Antibody substitutions against a bacterial SinR family protein

Target, a SinR family protein or one domain of it: MRVYSVNYDLNRPGQNYAGLISELENSPNWWHFLKSSWLIATFETPEQLWDRISPHIDKSDTVLIIEVVNRSAGWMSQEAWDWINVNVRRAA

Starting antibody Fv: VH: QVQLQQSGSELVRPGASVKLSCKASGYTSTHFILHWVKQRPGQGLEWIGTIYSHSGAGYYDEKFKNKATLTVDTSSSTAFMQLSSLTSEDSAVYFCTRLYYDREYKIRRLYWGQGTLVTVSA VL: QAVVTQESALTTSPGETVTLTCRSSTGAITKFNIVNWVQEKPDHFFTGLIGDTSKRVPGVPARFSGSLIGHKAALTITGAQTEDESVYFCALLYMGAIVFGGGTKLTVL

A model of the two together, with the target as the first chain:
């Protein structure tokens, strides 16, 4: 099981990004802490995850999928930190 | 609503193979992650494996990796499980189930197919 | 190997409150684990009761609730009824698999 941060800048306000949201929510586990960033837990490779979300994105958008481990800092709700601590593998 | 419709009961002979189906429909049926589960009479539930519809990749419990083969037909939103070299121990009810986030009620829950009875009879 | 453990059997009476528990060998169960409680109806029919560890599935009677007790998930039936006599399974989503408990046979006498 890997955890990815999925990060995006979507350049068409009001456009139909419902498909992107639906595909991210169709993951085995996920958490959406930030407006433009998701944590996705899945057995998929970054390429497989990309293949199911990219139909909902166009060339004006910017998207990054990057595998993460729990070596983190920031200012977030306790709920967000608790999800990370339960679901994201600590850095070795 | 997410719905899982399974194929009908099977009566098969030892040594044969059977192919069960599970048709996914509802809000996000084009891409789905589906689990297969076995229940023998008086027994608990056993996870067999999981199929990812978009890639066709299957992941199996060690006990079932030489028994079950998971496939998918994305055009029909239908997942399949083939059970090979059937024995009496394969006589069970087989379920497909899917974890799905219902945005209306904000709940991640398992949705269950109705089950398919497989009877292996000499 | 992840193991989920439940009481094998519990007995209660109509009107009593009963709590079934679910423990994981992988660590404490928290509100961020995905735990489902399912009921086995006659003829191998499964119906969901609780999703996301604590959220009642729409249409499930209000007497059913999911919670955390210490490091365990719990299913509580407040005011048990005779039709609640059945087998209840805890299902933990772990590492992309479903890890089922052995089921708790609830008897209502």
């Amino acid at each position: 099981m890997r955890v990815y941060s999925v990060n995006y800048d979507l350049n068409r306000p009001g456009q139909n990004y419902a498909g992107l949201i639906s595909e991210l929510e169709n993951s085995p586990n996920w958490w959406h802490f930030l407006k433009s960033s998701w944590l996705i837990a899945t057995f998929e490779t970054p390429e497989q995850l990309w293949d199911r979300i990219s139909p909902h994105i166009d060339k004006s958008d910017t998207v990054l999928i990057i595998e993460v481990v729990n070596r983190s800092a920031g200012w977030m709700s306790q709920e967000a930190w608790d999800w990370i601590n339960v679901n994201v593998r600590r850095a070795a | 609503q997410v719905q899982l419709q399974q194929s009908g009961s099977e009566l098969v002979r030892p040594g044969a193979s059977v192919k069960l189906s599970c048709k996914a429909s509802g809000y996000t049926s084009t891409h789905f992650i589906l689990h297969w589960v076995k229940q023998r009479p008086g027994q608990g539930l056993e996870w067999i494996g999981t199929i990812y519809s978009h890639s066709g990749a299957g992941y199996y419990d060690e006990k079932f990796k030489n028994k079950a083969t998971l496939t998918v037909d994305t055009s029909s939103s239908t997942a399949f499980m083939q059970l090979s070299s059937l024995t009496s121990e394969d006589s069970a009810v087989y379920f497909c189930t899917r974890l799905y986030y219902d945005r209306e009620y904000k709940i991640r829950r398992l949705y269950w197919g109705q089950g398919t009875l497989v009877t292996v009879s000499a | 190997q992840a193991v989920v453990t439940q009481e094998s059997a519990l007995t209660t009476s109509p009107g009593e409150t009963v709590t079934l528990t679910c423990r994981s060998s992988t660590g404490a169960i928290t509100k961020f684990n995905i735990v489902n409680w399912v009921q086995e109806k006659p003829d191998h029919f499964f119906t969901g009761l609780i999703g996301d560890t604590s959220k009642r599935v729409p249409g499930v009677p209000a007497r059913f609730s999911g919670s955390l007790i210490g490091h365990k998930a719990a299913l509580t039936i407040t005011g048990a009824q005779t039709e609640d006599e059945s087998v209840y399974f805890c299902a933990l989503l772990y590492m992309g698999a479903i890890v089922f408990g052995g089921g708790t046979k609830l008897t209502v006498l």

The site spans helical residues such as E23, E25, N26, R52, E79 and W83, strand residues N29 to W31, and loop residues including P28, F43 and E44. Target residues have no prefix, while H: and L: mark the antibody's heavy and light chains, each numbered sequentially. All structures and binding effects here, however plausible, are predictions rather than measurements. Each mutant is compared with the parent sequence, the best design up to that point.

How does H:Y52T with H:R103D change affinity for the target?

Result: It probably lowers it greatly. In the parent, H:Y52 in CDR-H2 rests against P28 and E44 and hydrogen-bonds to the F43 backbone, while H:R103 in CDR-H3 forms a salt bridge with E25. The mutant cannot be placed reliably on the target. Aspartate may repel E25, but the loss of the tyrosine could also contribute.

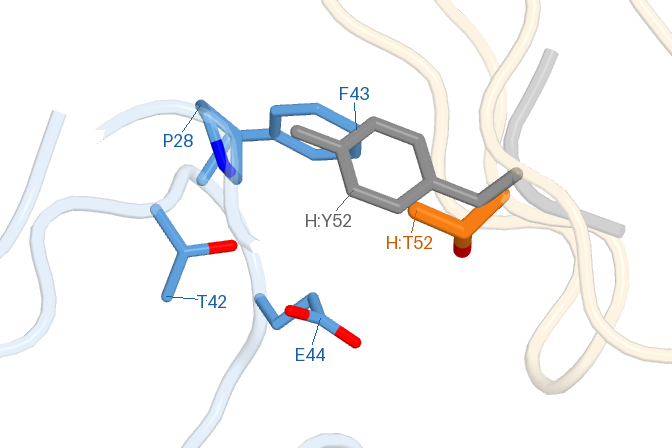
H:Y52T near P28, T42, F43 and E44, with the old side chain gray, the new one orange and target residues blue. In every panel, a dashed line is a polar contact in that particular model; the discussion ignores those that don't recur across predictions.

How does the mutant with H:H31N and H:Y52L fare?

Result: About equally, by prediction, so the parent stays. Asparagine in CDR-H1 still touches N26 and R52 but gives up the histidine's hydrogen bond to E23. Leucine lies against F43 and E44 without the tyrosine's backbone bond. H:R98 loses its bond to N26, though new contacts from H:T50 and H:A57 to F43 may compensate.

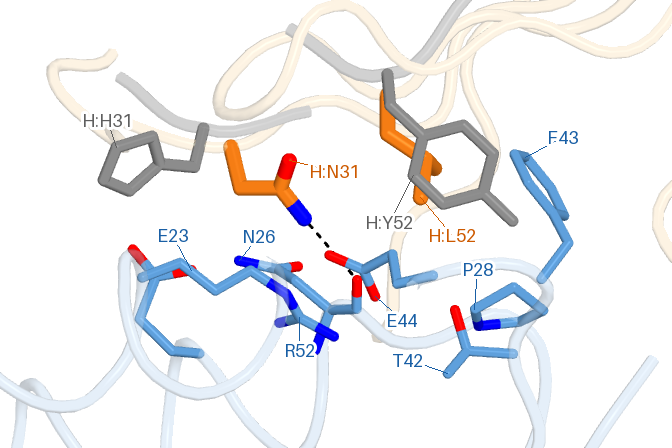
H:H31N and H:Y52L with E23, N26, P28, F43, E44 and R52.

Should H:Y27R go into the affinity-maturation round?

Result: Optional; predicted binding is about the same, and it is left out. This CDR-H1 tyrosine only grazes S22, and arginine finds no lasting partner, so little seems to be at stake.

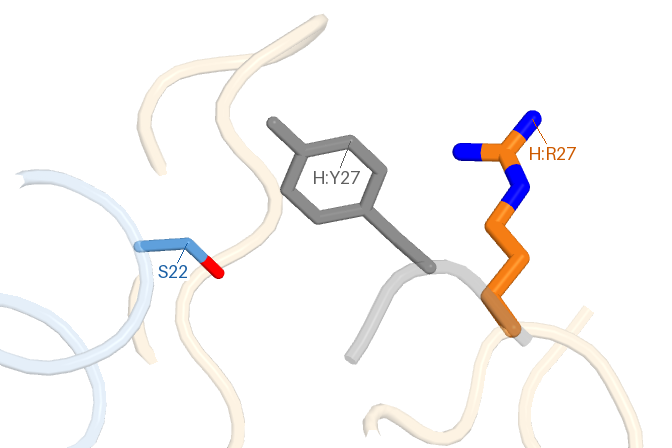
H:Y27R beside S22.

Would the antibody bind better or worse after H:F32L and H:Y101F?

Result: Neither; it is expected to be similar, and the parent stays. H:F32 in CDR-H1 merely brushes N26, and leucine makes no stable contact. At H:101 in CDR-H3, phenylalanine sits against E25 and W30 as tyrosine does, suggesting that the hydroxyl is dispensable. The bond from H:R98 to N26 again disappears without an evident net cost.

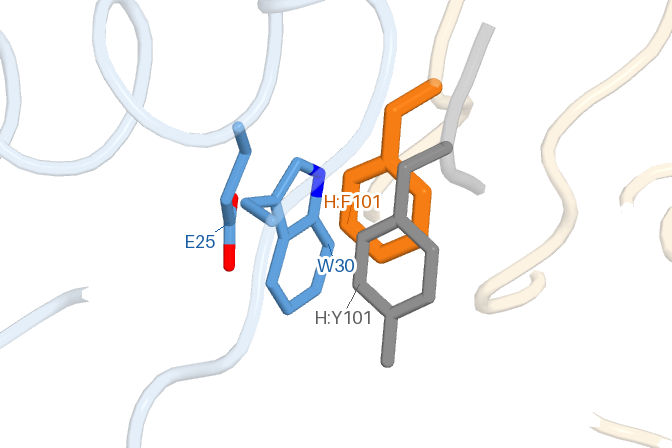
H:Y101F beside E25 and W30.

Is L:F32I affinity-enhancing, affinity-reducing or neutral?

Result: Affinity-enhancing in the model, and the mutant becomes the parent. In CDR-L1, phenylalanine touches W31, E79, D82 and W83. Isoleucine keeps the helical partners and meets V86, while contact with W31 drops out in this model. A compact, branched hydrophobic side chain may fit this helix face better than a flat ring.

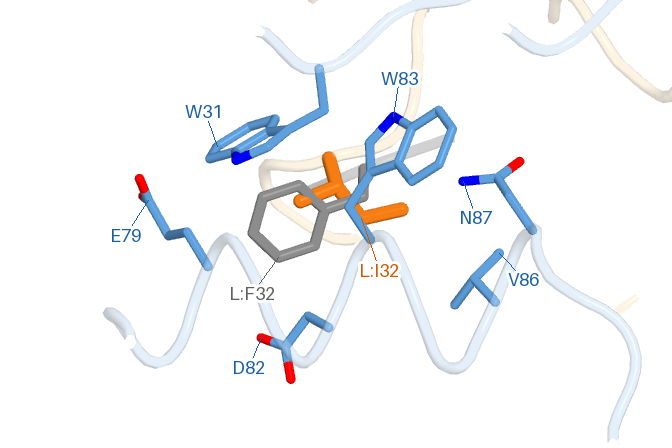
L:F32I among W31, E79, D82, W83, V86 and N87.

How does H:R98Y with L:I34T change affinity?

Result: It probably lowers it, and both are discarded. Tyrosine at the base of CDR-H3 preserves the arginine's hydrogen bond to N26, while threonine in CDR-L1 loses the isoleucine's faint contact with P28 and N29. H:R103 no longer lies along E25, although H:T30 gains bonds to E23. These mixed changes do not clearly explain the decline.

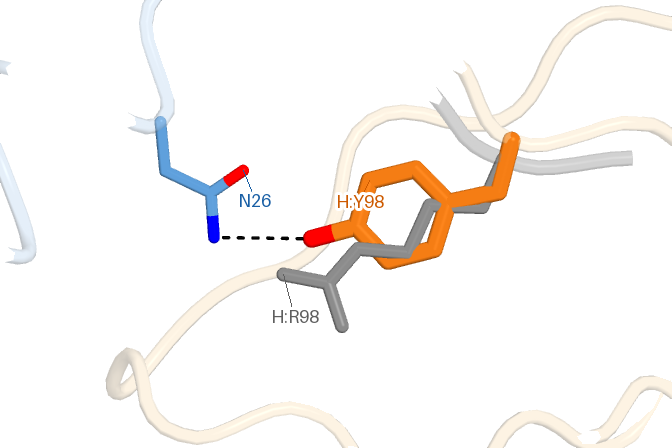
H:R98Y beside N26.

Briefly, how does the mutant with H:L99G and H:Y101R compare with the parent?

Result: It is predicted to fare worse and is dropped. Glycine removes a light touch on P28 and may loosen CDR-H3. The new arginine forms a salt bridge with E25 but lacks the tyrosine's contact with W30. Meanwhile H:R103 leaves E25 for S22, so the salt bridge has only changed hands, apparently at the expense of aromatic packing.

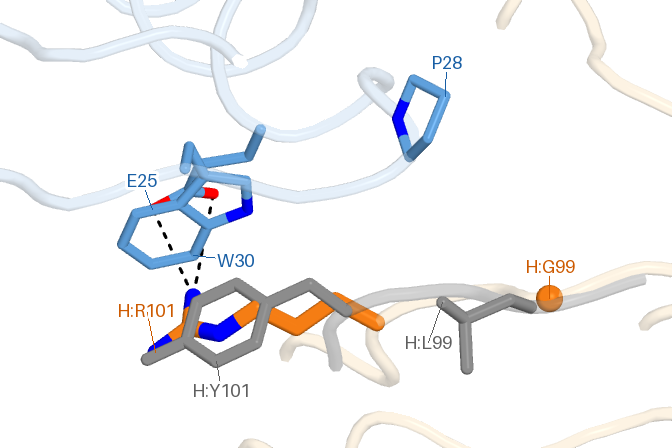
H:L99G and H:Y101R with E25, P28 and W30.

Should L:I32F and L:I34P go into the affinity-maturation round?

Result: No; they seem to undermine predicted binding. The restored phenylalanine touches W31 and the helix and bonds to N29 through its backbone, yet it reverses a favorable substitution. Proline loses the slight contact of L:I34 with P28 and N29 and may constrain CDR-L1. Bonds from H:H31 and H:R98 to N26 also vanish, so the reversal may not be the whole cause.

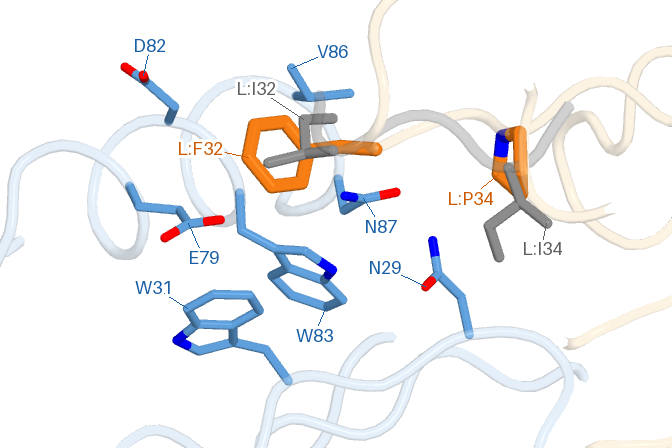
L:I32F and L:I34P with N29, W31, E79, D82, W83 and V86.

Would binding be better or worse after H:Y52W and H:R98A?

Result: Worse, the model suggests, so neither is kept. Tryptophan still touches P28 and E44 but loses F43, and alanine cannot supply the arginine's hydrogen bond to N26. H:H31 also loses some of its hold on E23 and N26. The larger ring may disturb the neighboring loop, though its effect cannot be separated from the alanine's.

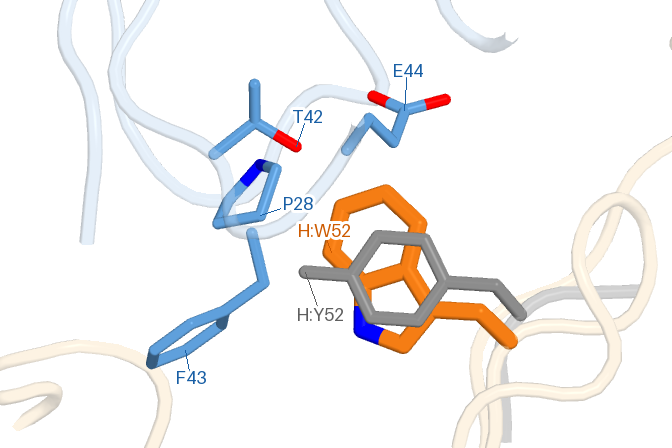
H:Y52W near P28, T42, F43 and E44.

Does H:H31Y with H:S55N class as affinity-enhancing, affinity-reducing or neutral?

Result: Affinity-reducing, as computed, and the parent stays. H:H31 hydrogen-bonds to E23 and, through its backbone, to N26, whereas tyrosine retains only the contact with R52. In CDR-H2, asparagine meets Q48 more weakly than serine does, and H:H54 shifts from R52 to Q48. Tyrosine may be too bulky for this polar junction.

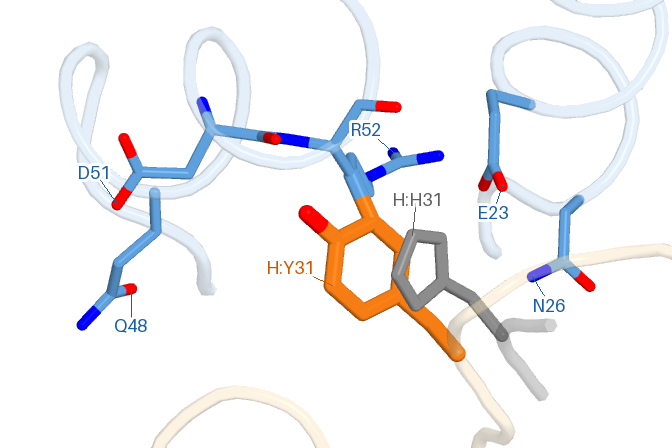
H:H31Y with E23, N26, Q48, D51 and R52.

How do H:R103Y and H:R108Y together change affinity?

Result: They probably lower it sharply and are rejected. In the parent, these CDR-H3 arginines reach adjacent spots: H:R103 pairs with E25, while H:R108 bonds to N29 and leans on W30. With tyrosines, no dependable binding arrangement emerges. Losing positive charge near E25 is a plausible cause, but H:R103 has not been changed alone.

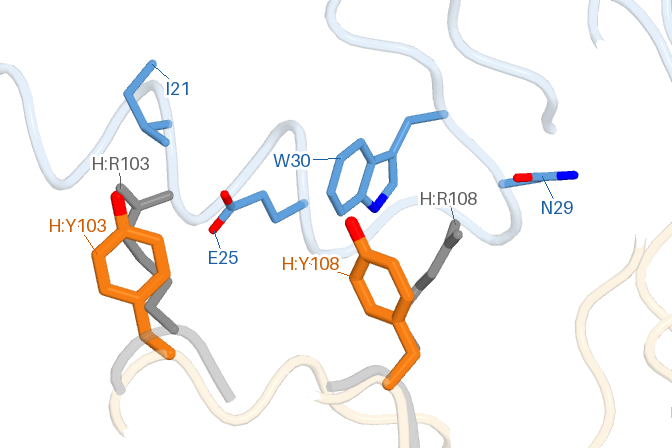
H:R103Y and H:R108Y, overlaid on the parent's pose, with I21, E25, N29 and W30.

In short, how does the mutant with H:Y52E and L:L93E fare?

Result: It is predicted to fare better and becomes the parent. H:E52 gives up the tyrosine's contact with P28 but hydrogen-bonds to T42 and the backbone of F43 and E44, despite sitting near the negative charge of E44. In CDR-L3, L:E93 bonds to N29, where leucine had no regular partner. H:H31 moves from E23 toward E44. The new hydrogen bonds plausibly outweigh the repulsion, and either glutamate could be responsible.

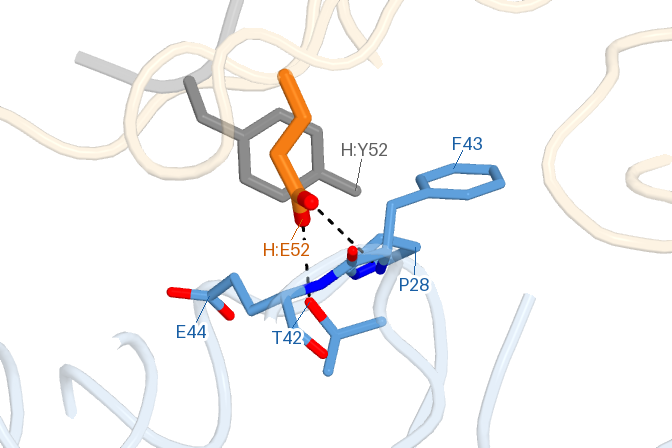
H:Y52E near P28, T42, F43 and E44.

Should H:K106E go into the affinity-maturation round?

Result: Optional; modelled binding seems unaffected, and it is not carried forward. Neither lysine nor glutamate at this CDR-H3 position keeps contact with the target, which likely explains why reversing the charge matters so little.

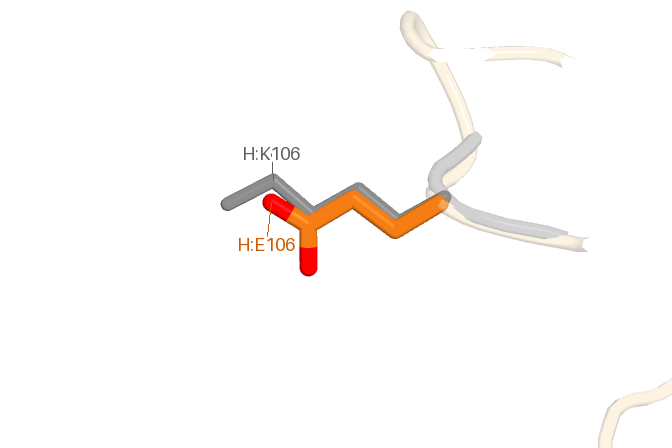
H:K106E, with no target residue close enough to draw.

Would the antibody bind better or worse after L:I32R and L:E93D?

Result: Worse, according to the prediction, so the parent stays. L:I32 here touches W31, E79, D82, W83 and V86. Arginine loses D82 and V86, and its salt bridge with E79 merely replaces one from L:K31. Aspartate, a carbon shorter than glutamate, only skims N29 and loses the hydrogen bond. Both changes could contribute.

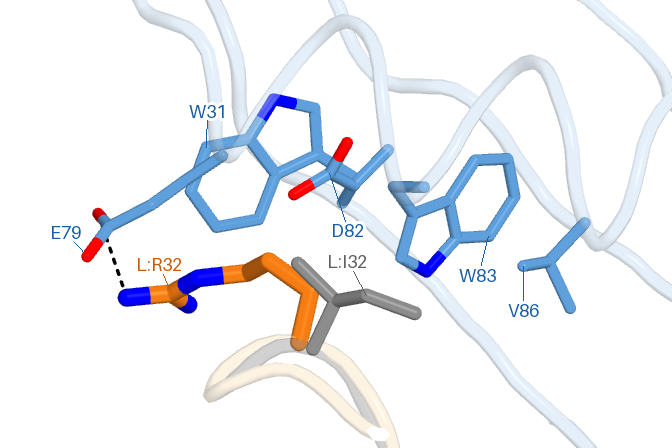
L:I32R among W31, E79, D82, W83 and V86.

Is the mutant with H:I33F and L:M95N affinity-enhancing, affinity-reducing or neutral?

Result: It is predicted to be affinity-enhancing, and both are kept. H:I33 in CDR-H1 touches only P28, while phenylalanine also reaches N26, F43, E44 and R52, apparently filling the space between them. In CDR-L3, asparagine settles against M1, replacing the methionine's glancing contacts with M1, F43 and V86. H:H31 returns to E23. The ring's broader packing is an attractive explanation, although the pair is only tested together.

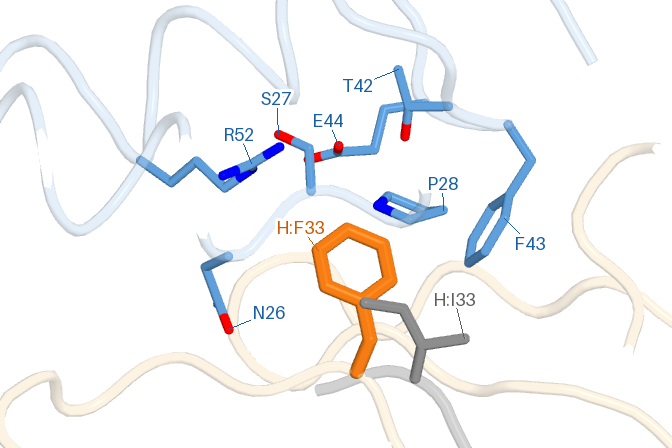
H:I33F with N26, S27, P28, F43, E44 and R52.

The best design overall carries H:I33F, H:Y52E, L:F32I, L:L93E and L:M95N, and is predicted to bind far better than the starting antibody.

Final sequence: VH: QVQLQQSGSELVRPGASVKLSCKASGYTSTHFFLHWVKQRPGQGLEWIGTIESHSGAGYYDEKFKNKATLTVDTSSSTAFMQLSSLTSEDSAVYFCTRLYYDREYKIRRLYWGQGTLVTVSA VL: QAVVTQESALTTSPGETVTLTCRSSTGAITKINIVNWVQEKPDHFFTGLIGDTSKRVPGVPARFSGSLIGHKAALTITGAQTEDESVYFCALEYNGAIVFGGGTKLTVL

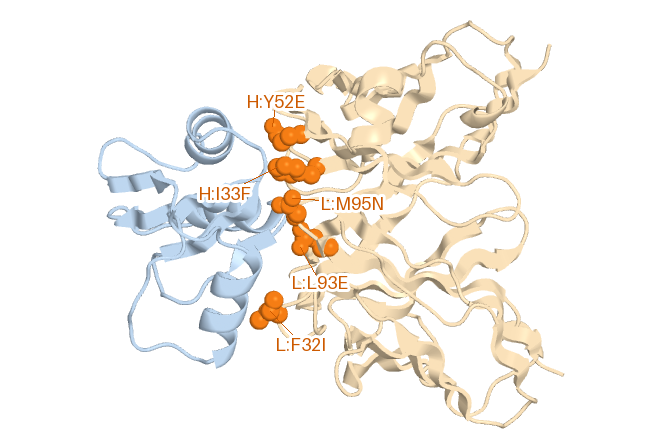
The final complex, with the target pale blue, the antibody pale orange and side chains that differ from the start as orange spheres.

What does this target want from a binder?

In the heavy chain, the predictions favor arginine at H:103 for E25, an aromatic ring at H:101 against W30, and arginine at H:108 for N29. They favor histidine at H:31 near E23 and N26, with phenylalanine at H:33 between P28, F43 and R52. H:52 accepts tyrosine, leucine or glutamate beside F43 and E44, but the glutamate's hydrogen bonds are not seen in the final model, so its role is uncertain. H:R98 bonds to N26, though some mutants lose that bond with little predicted cost.

In the light chain, the predictions favor isoleucine at L:32 against W83 and V86, the only gain traced to a single substitution. Around it, L:K31 pairs with E79, glutamate at L:93 is long enough to reach N29, and asparagine at L:95 meets M1.

The predictions argue against removing the CDR-H3 arginines, placing bulkier rings at H:31 or H:52, shortening L:E93, or adding arginines that compete for an already paired glutamate, although these warnings all come from paired substitutions. Peripheral positions such as H:27 and H:106 appear to offer little.